Scientist: The target is a RelE/StbE family addiction module toxin from Bacteroidales: MRIVWTEQAQEDMDKIYAFWHLQNAQYAVKLYNSFINEAERLLSFPQIGQLENLLQHRSENFRSLVINEHNKLIYTVEGEDIVIHMVWDCRQNPKKLIKKV

The starting antibody Fv is: VH: EVQLQESGPSLVKPSQTLSLTCSVTGDSITNNGWSWIRKFPGNKLEYMGYISNEDKTAYHPSLKSRISITRDTSKNQHYLQLSSVTTEDTATYYCANFLLNYWGEGTLVTVSA VL: DIVLTQSPATLSVTPGDSVSLSCRASQSVEVILHWYQQKSHESPRLLIKYRTILYSGIPSRFSGSGSGTDFTLSINSVETEDFGMYFCQQYNSLLPTFGGGTKLEIK

Here is the predicted structure of the unmutated complex.
Amino acid sequence: MRIVWTEQAQEDMDKIYAFWHLQNAQYAVKLYNSFINEAERLLSFPQIGQLENLLQHRSENFRSLVINEHNKLIYTVEGEDIVIHMVWDCRQNPKKLIKKV
Amino acid sequence: EVQLQESGPSLVKPSQTLSLTCSVTGDSITNNGWSWIRKFPGNKLEYMGYISNEDKTAYHPSLKSRISITRDTSKNQHYLQLSSVTTEDTATYYCANFLLNYWGEGTLVTVSA
Amino acid sequence: DIVLTQSPATLSVTPGDSVSLSCRASQSVEVILHWYQQKSHESPRLLIKYRTILYSGIPSRFSGSGSGTDFTLSINSVETEDFGMYFCQQYNSLLPTFGGGTKLEIK
């Protein structure tokens, strides 16, 4: 098993990191370590994230892993790959999630 | 595809102000923060500072008294000004996005009398 | 400032060799460590983000490892286009800093 971060997921992490770094660099670093460390747990527990209700109509079986009260990872298990498709801020309009995947 | 290109003089005299422009294509500069980096002879890289998508700036402490980074959203450009230059400011200057994923081609600026 | 010390300064190899480049930080940068390649007359090119994440379009012969203060960039079976400078960069602080670089050159 390996973790693959799509270009979209990497951009999402970058935007979140840049936003928080300007306000509180220490928090931005803590947040990024959380993203990486929690994603690495998927190597042992690939189905720990719940199926994403807003995307259940999709055949990919998208799952979400909550990182903190504001952020979650949207991922799929694709053979030996755990593909992280995006990092989502739970305070955003949920219809934007459907458009981004 | 986001592309960055630096422009400005290749030769600047000591005590003058170095002024460089970064032209951005493929995205609006309002969607990102923007950085300036320089590479000295001998391959040493120095991060100079950035401007955010909300016009907030942060600068390297050694440059803070001499540096200004600004932008013009109507031209989709951002700018570096470095005042009171010396020969120690001779370097290749790069612009990049905030997190340094995309870099311009770089422009060599020589400071000499 | 967080100082990044890269070693060796120069590494001479034959195409096909596998190599490892070291980056050591003066204090923990946790996972916020990135690797760049710069060939002659080109701008820096991002290779690896956050220690281990391969950037889009980068060949799989590149990989990264480490954490905290001690990081490694590995190139499995060096190709002729891989010769050039390699820099590590941290962003675990308000402003990022770069290592001094390792020159990968043909033997």
């Amino acid at each position: 098993m390996r973790i693959v971060w799509t270009e979209q997921a990497q951009e999402d992490m970058d935007k979140i990191y840049a936003f928080w770094h300007l306000q509180n660099a220490q928090y931005a670093v803590k947040l990024y370590n959380s993203f990486i460390n929690e994603a690495e747990r998927l190597l042992s527990f690939p189905q720990i994230g719940q199926l994403e209700n807003l995307l259940q109509h999709r055949s990919e079986n998208f799952r979400s892993l909550v990182i903190n009260e504001h952020n979650k990872l949207i991922y799929t298990v694709e053979g030996e790959d755990i593909v992280i498709h995006m990092v989502w801020d739970c305070r955003q309009n949920p219809k934007k999630l459907i458009k981004k995947v | 595809e986001v592309q960055l290109q630096e422009s400005g003089p290749s030769l600047v005299k000591p005590s003058q102000t170095l002024s460089l422009t970064c032209s951005v294509t493929g995205d609006s500069i309002t969607n990102n923060g923007w950085s300036w980096i320089r590479k000295f002879p001998g391959n040493k890289l120095e991060y100079m500072g950035y401007i955010s998508n909300e016009d907030k700036t942060a600068y390297h402490p050694s440059l803070k008294s001499r540096i200004s980074i600004t932008r013009d959203t109507s031209k989709n450009q951002h700018y570096l000004q470095l005042s009171s230059v010396t020969t120690e400011d001779t370097a290749t200057y790069y612009c990049a996005n905030f997190l340094l994923n995309y870099w311009g081609e770089g422009t060599l600026v020589t400071v000499s009398a | 400032d967080i100082v990044l010390t890269q070693s060796p300064a120069t590494l001479s190899v034959t195409p096909g060799d596998s190599v490892s480049l070291s980056c050591r930080a003066s204090q923990s940068v946790e996972v916020i460590l990135h690797w760049y390649q710069q060939k002659s007359h080109e701008s820096p090119r991002l290779l690896i983000k956050y220690r281990t994440i391969l950037y889009s379009g980068i060949p799989s012969r590149f990989s990264g490892s480490g954490s905290g203060t001690d990081f490694t960039l590995s190139i499995n079976s060096v190709e002729t286009e891989d010769f050039g400078m390699y820099f590590c960069q941290q962003y675990n602080s308000l402003l990022p800093t770069f290592g001094g670089g390792t020159k990968l050159e043909i033997k």

Where do they meet?

Colleague: Mostly along the target's helices, from Q10 to E40, plus W5 on a strand. Antibody residues are marked HC or LC for heavy or light chain and numbered sequentially along each; unmarked residues are the target's. All structures and binding changes here are computational predictions, not observations. Each variant is compared with the reference, the best design so far.

Scientist: What does LC L94D in CDR-L3 do?

Colleague: Predicted affinity is essentially unchanged, so the starting design remains the reference. Leucine and aspartate both just graze H21 and A25, which suggests little depends on this side chain.

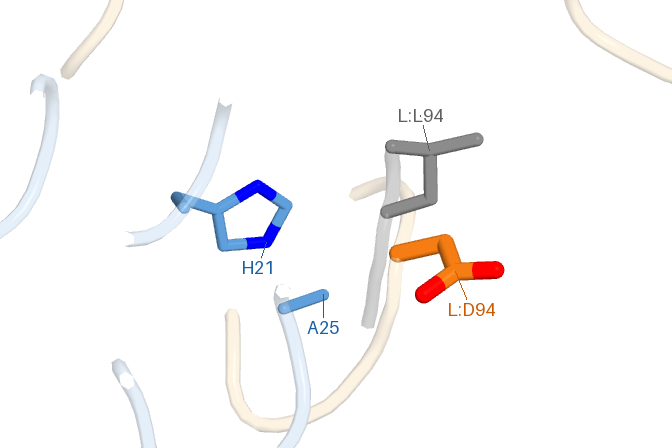
LC L94D near H21 and A25, with the old side chain gray, the new one orange and target residues blue. The close-ups each come from a single predicted structure, whose polar contacts are dashed; the description keeps to bonds found in a majority of the models.

Scientist: And LC N92A, in the same loop?

Colleague: It is predicted to strengthen binding and becomes the reference. Asparagine rests against V29, whereas alanine only brushes it. However, LC E30 and LC I32 now reach V29, and LC Y50 meets Y17. A small nonpolar residue may let its neighbors settle closer to this hydrophobic patch.

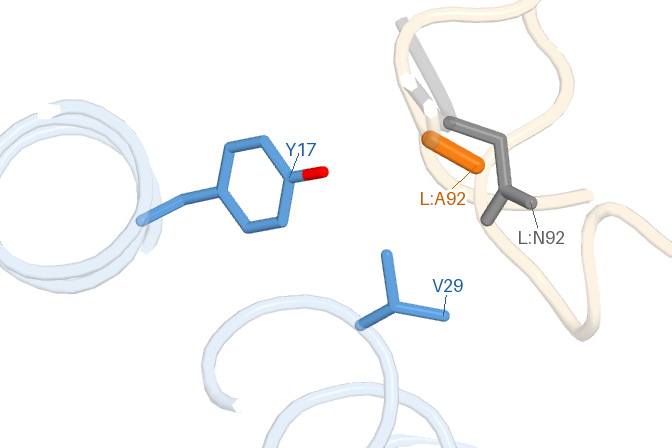
LC N92A with target Y17 and V29.

Scientist: What about LC I32L in CDR-L1?

Colleague: The modelled interface deteriorates. Isoleucine fits against Y17, V29 and Y32; leucine misses Y32, while LC Y50 loses Y17 and LC I53 loses I36. The two are equal in size, so the position of the branch probably matters.

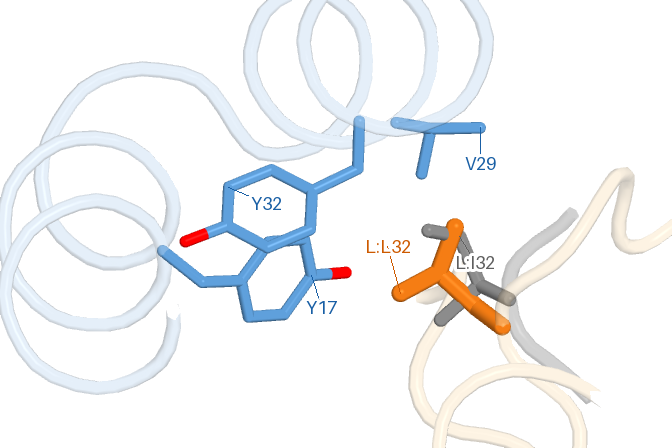
LC I32L among target Y17, V29 and Y32.

Scientist: How does HC L99W with LC Y55K/L94I fare?

Colleague: Predicted affinity is far lower. In CDR-H3, tryptophan keeps leucine's contacts with D14, Y17 and A18 and adds a hydrogen bond to the D14 backbone, but HC N101 loses its own bond to D14. Both LC positions stay peripheral. Crowding is plausible, though no single edit can be blamed.

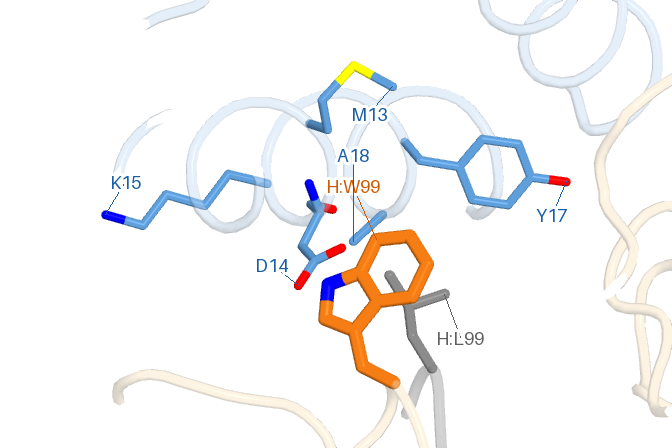
HC L99W with target M13, D14, K15, Y17 and A18.

Scientist: What happens with LC Y50L in CDR-L2?

Colleague: Predicted binding stays about level, and the reference stands. Leucine retains M13, Y32 and I36 but gives up Y17 and tyrosine's hydrogen bond to D14. Hydrophobic coverage may be the main need here, or a gained backbone bond from LC V31 to N33 may compensate.

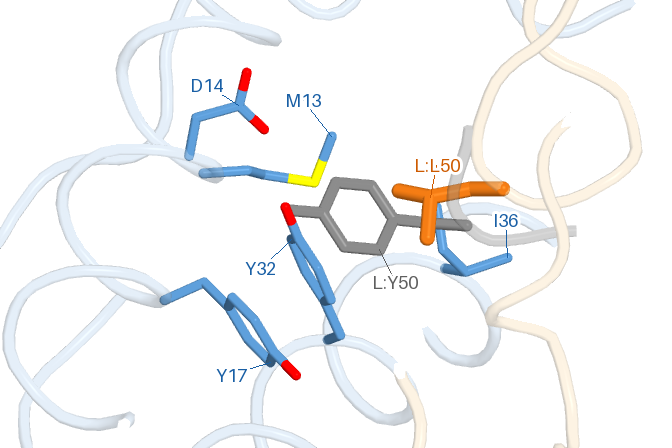
LC Y50L with target M13, D14, Y17, Y32 and I36.

Scientist: And HC L99Y?

Colleague: That is predicted to impair binding. Tyrosine keeps D14 and A18 but loses Y17, and the HC N101 bond to D14 disappears again. A rigid ring seems to fit this stretch of helix less well than leucine.

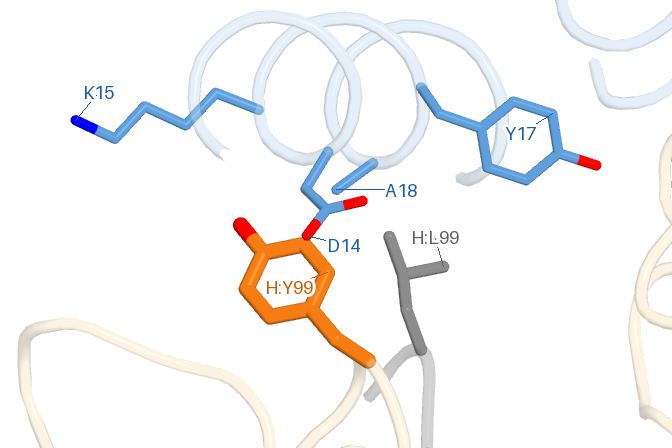
HC L99Y with target D14, K15, Y17 and A18.

Scientist: Take HC S52M with LC V31D/I53M.

Colleague: The variant is predicted to destabilize the complex. HC M52 touches L22 just as serine does, but LC D31 loses valine's contacts with N33 and I36, and LC M53 also lets go of I36. Uncovering that hydrophobic residue could be the cost, though the edits aren't separated.

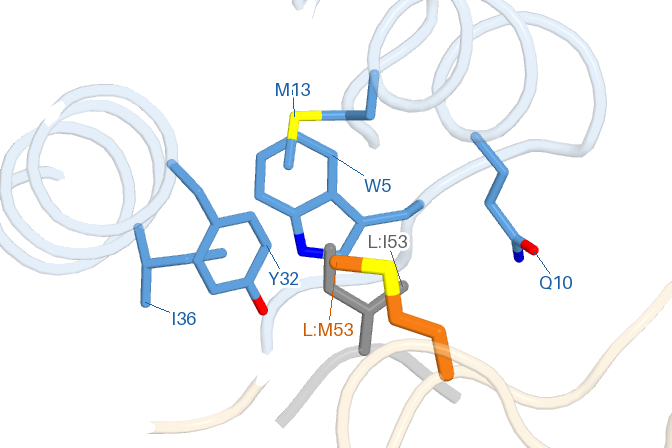
LC I53M with target W5, Q10, M13, Y32 and I36.

Scientist: What about HC L99F with LC R51D/I53R?

Colleague: The modelled interface deteriorates sharply. LC R51D removes a salt bridge to E40 and puts a like charge nearby. LC R53 keeps W5 but loses Q10 and I36, while HC F99 loses A18. Any of these could contribute.

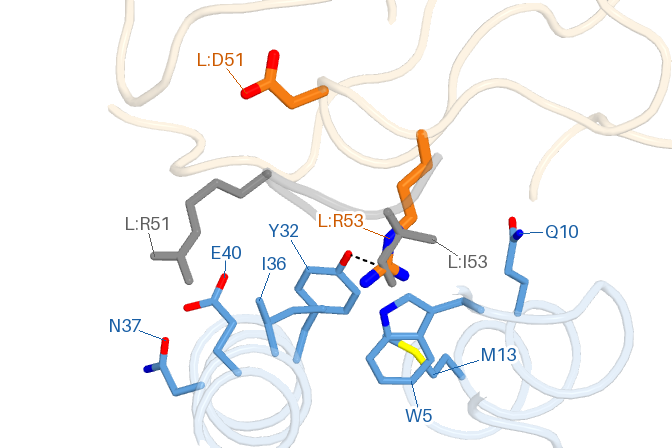
LC I53R/R51D with target W5, Q10, M13, Y32, I36, N37 and E40.

Scientist: How about HC L99P?

Colleague: Predicted affinity is lower. Proline keeps D14 but reaches neither Y17 nor A18, and HC S52 and HC F98 both leave L22. Taken with the aromatic variants, this suggests leucine's particular shape suits the spot.

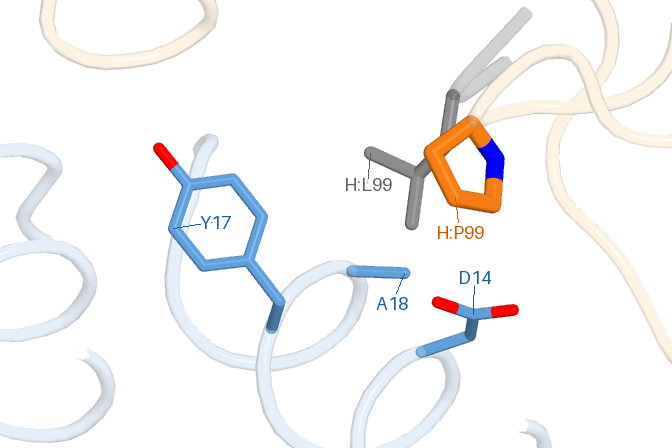
HC L99P with target D14, Y17 and A18.

Scientist: What does LC S56R do in CDR-L2?

Colleague: It makes no clear difference to predicted binding and isn't kept. Serine skims E7 and Q10, while arginine forms a salt bridge with E7. At the edge of the site, water may compete well enough to cancel the benefit.

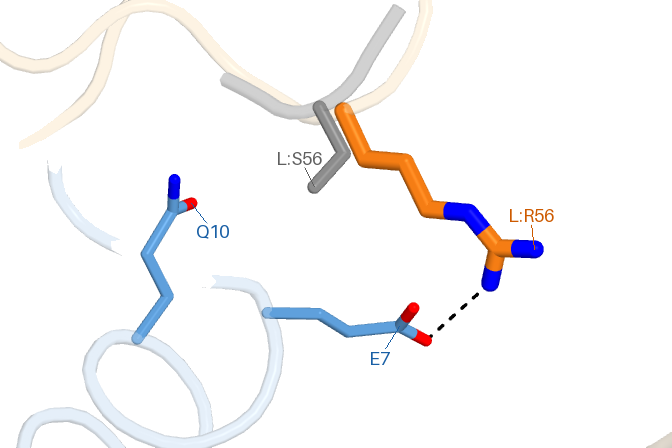
LC S56R near target E7 and Q10.

Scientist: And next door, LC Y55W?

Colleague: The modelled interface improves, making this the reference. Tyrosine hardly reaches Q10, but tryptophan lies against both Q10 and D14, and the LC S56 backbone gains a hydrogen bond to Q10. The broader ring probably fills unused space, outweighing LC I53's lost contact with Q10.

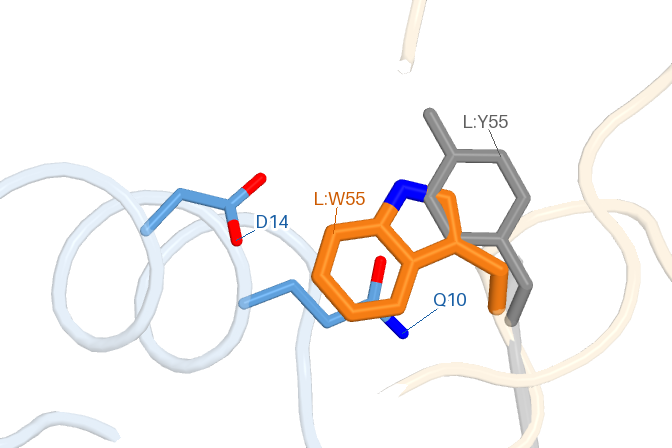
LC Y55W with target Q10 and D14.

Scientist: What about HC S52E in CDR-H2?

Colleague: Predicted affinity holds roughly steady, so the reference stays. Glutamate makes fuller contact with L22 than serine does, but leucine offers its charge no partner, which may explain why nothing is gained.

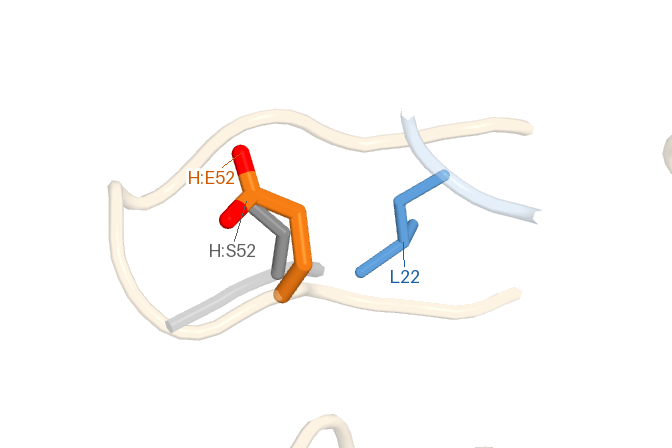
HC S52E beside target L22.

Scientist: How does LC I32T/T52I/A92P come out?

Colleague: It is predicted to weaken binding greatly. Threonine, smaller and more polar, loses isoleucine's fit against Y17, V29 and Y32. LC I52 brings a nonpolar group against charged E40, and LC P92 merely grazes V29. I suspect the loss at LC 32, but it isn't isolated.

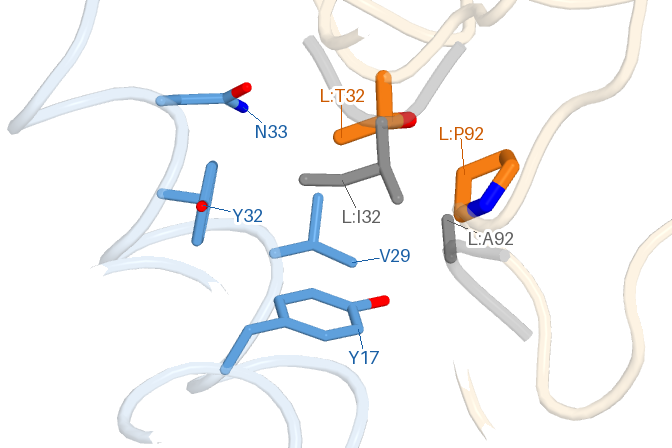
LC I32T/A92P with target Y17, V29, Y32 and N33.

Scientist: And LC I32L on the current reference?

Colleague: Predicted affinity is much lower. Leucine again misses Y32, with the same losses at LC Y50 and LC I53, and now LC W55 also leaves D14. A small change of shape here appears to spread through CDR-L2.

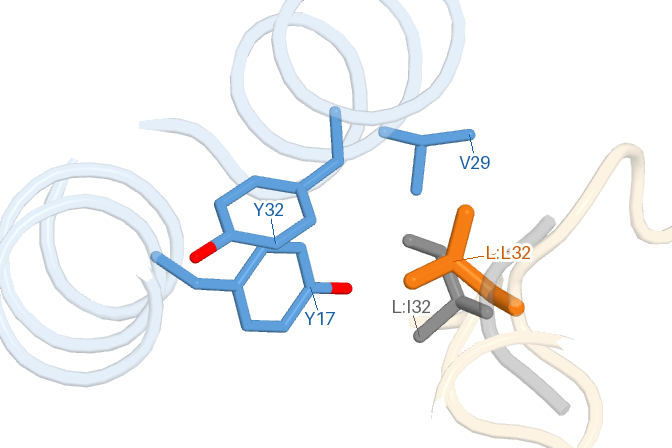
LC I32L with target Y17, V29 and Y32.

Scientist: Suppose LC I32L/S56G is combined with HC N101R?

Colleague: That is predicted to destabilize the complex severely. HC R101 lacks asparagine's hydrogen bond to D14, LC G56 gives up E7 and Q10, and leucine this time misses Y17. LC I32L alone already carries a large predicted penalty, so the others' share is unclear.

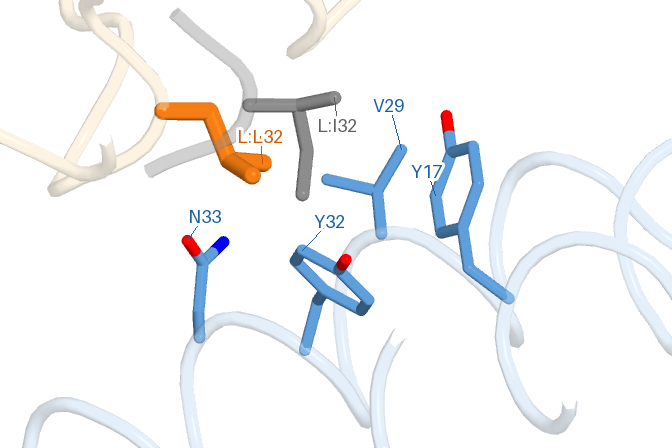
LC I32L with target Y17, V29, Y32 and N33.

Scientist: What about HC F98L with LC W55F/L94Y?

Colleague: The modelled interface deteriorates badly. HC L98 preserves the contacts with A18 and L22, and LC Y94 stays peripheral. LC F55, however, loses D14 and scarcely meets Q10, and the LC S56 backbone bond goes. Phenylalanine resembles the earlier tyrosine, so the smaller ring is a likely contributor.

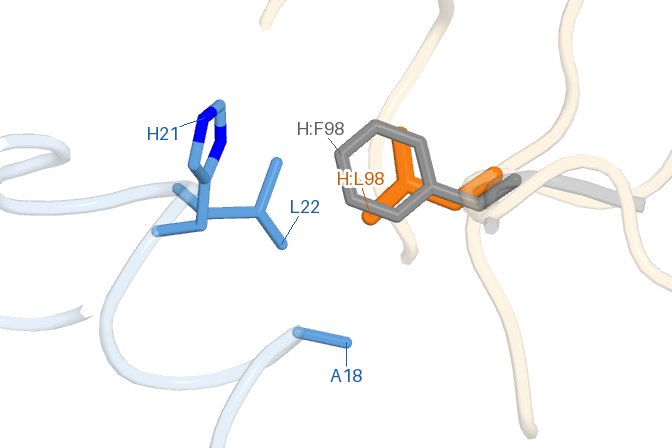
HC F98L with target A18, H21 and L22.

Scientist: And LC Y91D in CDR-L3?

Colleague: It is predicted to impair binding substantially. The backbone hydrogen bonds to Y17 and H21 survive, but the ring's contact with H21 is gone, and CDR-L2 loosens at Q10, D14 and I36. The ring probably provides support that a short, charged side chain cannot.

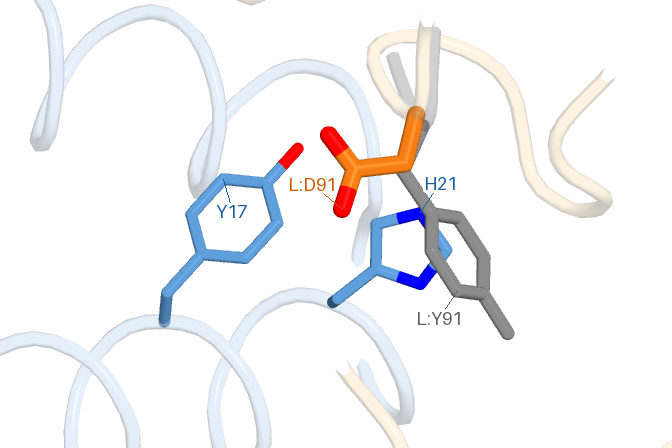
LC Y91D with target Y17 and H21.

Scientist: How does HC F98L with LC E30G/T52S do?

Colleague: It is predicted to stabilize the complex and becomes the reference. LC S52 hydrogen-bonds to E40, which threonine only brushes. HC L98 keeps L22 but loses A18, and LC G30 largely gives up V29 and N33. Meanwhile, the LC V31 and LC L94 backbones bond to N33 and H21, respectively. Trimming side chains may allow a closer approach, but the credit can't be divided.

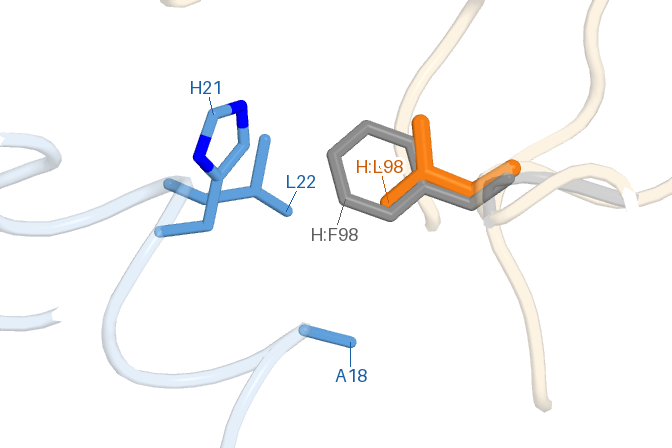
HC F98L beside target A18, H21 and L22.

Scientist: Which design is best overall?

Colleague: That one, carrying HC F98L and LC E30G/T52S/Y55W/N92A. Its predicted affinity is far higher than the starting design's, and its modelled interface is confident. The sequence is: VH: EVQLQESGPSLVKPSQTLSLTCSVTGDSITNNGWSWIRKFPGNKLEYMGYISNEDKTAYHPSLKSRISITRDTSKNQHYLQLSSVTTEDTATYYCANLLLNYWGEGTLVTVSA VL: DIVLTQSPATLSVTPGDSVSLSCRASQSVGVILHWYQQKSHESPRLLIKYRSILWSGIPSRFSGSGSGTDFTLSINSVETEDFGMYFCQQYASLLPTFGGGTKLEIK

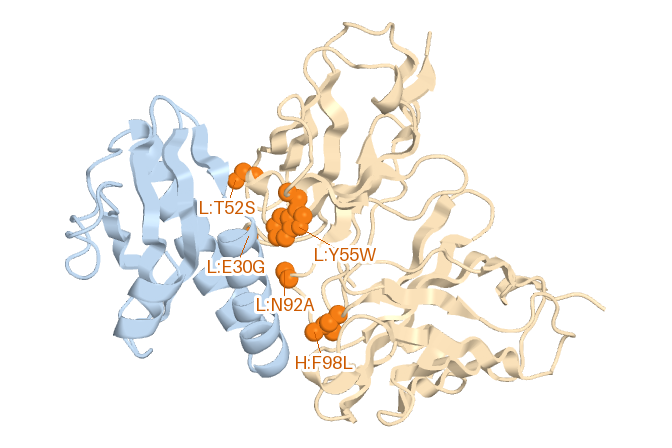
The whole final complex, with the target pale blue, the binder pale orange and side chains that differ from the start as orange spheres.

Scientist: So what does this target want from a binder?

Colleague: The predictions favor closely fitted hydrophobic side chains along its helices: isoleucine at LC 32 against Y17, V29 and Y32, leucine at HC 99 against D14, Y17 and A18, and tyrosine at LC 91 against H21. They prefer tryptophan at LC 55 over Q10 and D14, and a small alanine at LC 92. LC 50 accepts tyrosine or leucine.

The best model also covers I36 with LC V31 and LC I53, and pairs the target's acidic residues with polar partners: LC K49 and HC N101 for D14, LC R51 and LC S52 for E40. Those rest on contacts and combined edits, so they are less certain.

The predictions argue against reshaping LC 32, putting aromatics or proline at HC 99, or replacing the LC 91 ring with an acid. Added charges at the rim, at LC 56, LC 94 or HC 52, bring no predicted gain.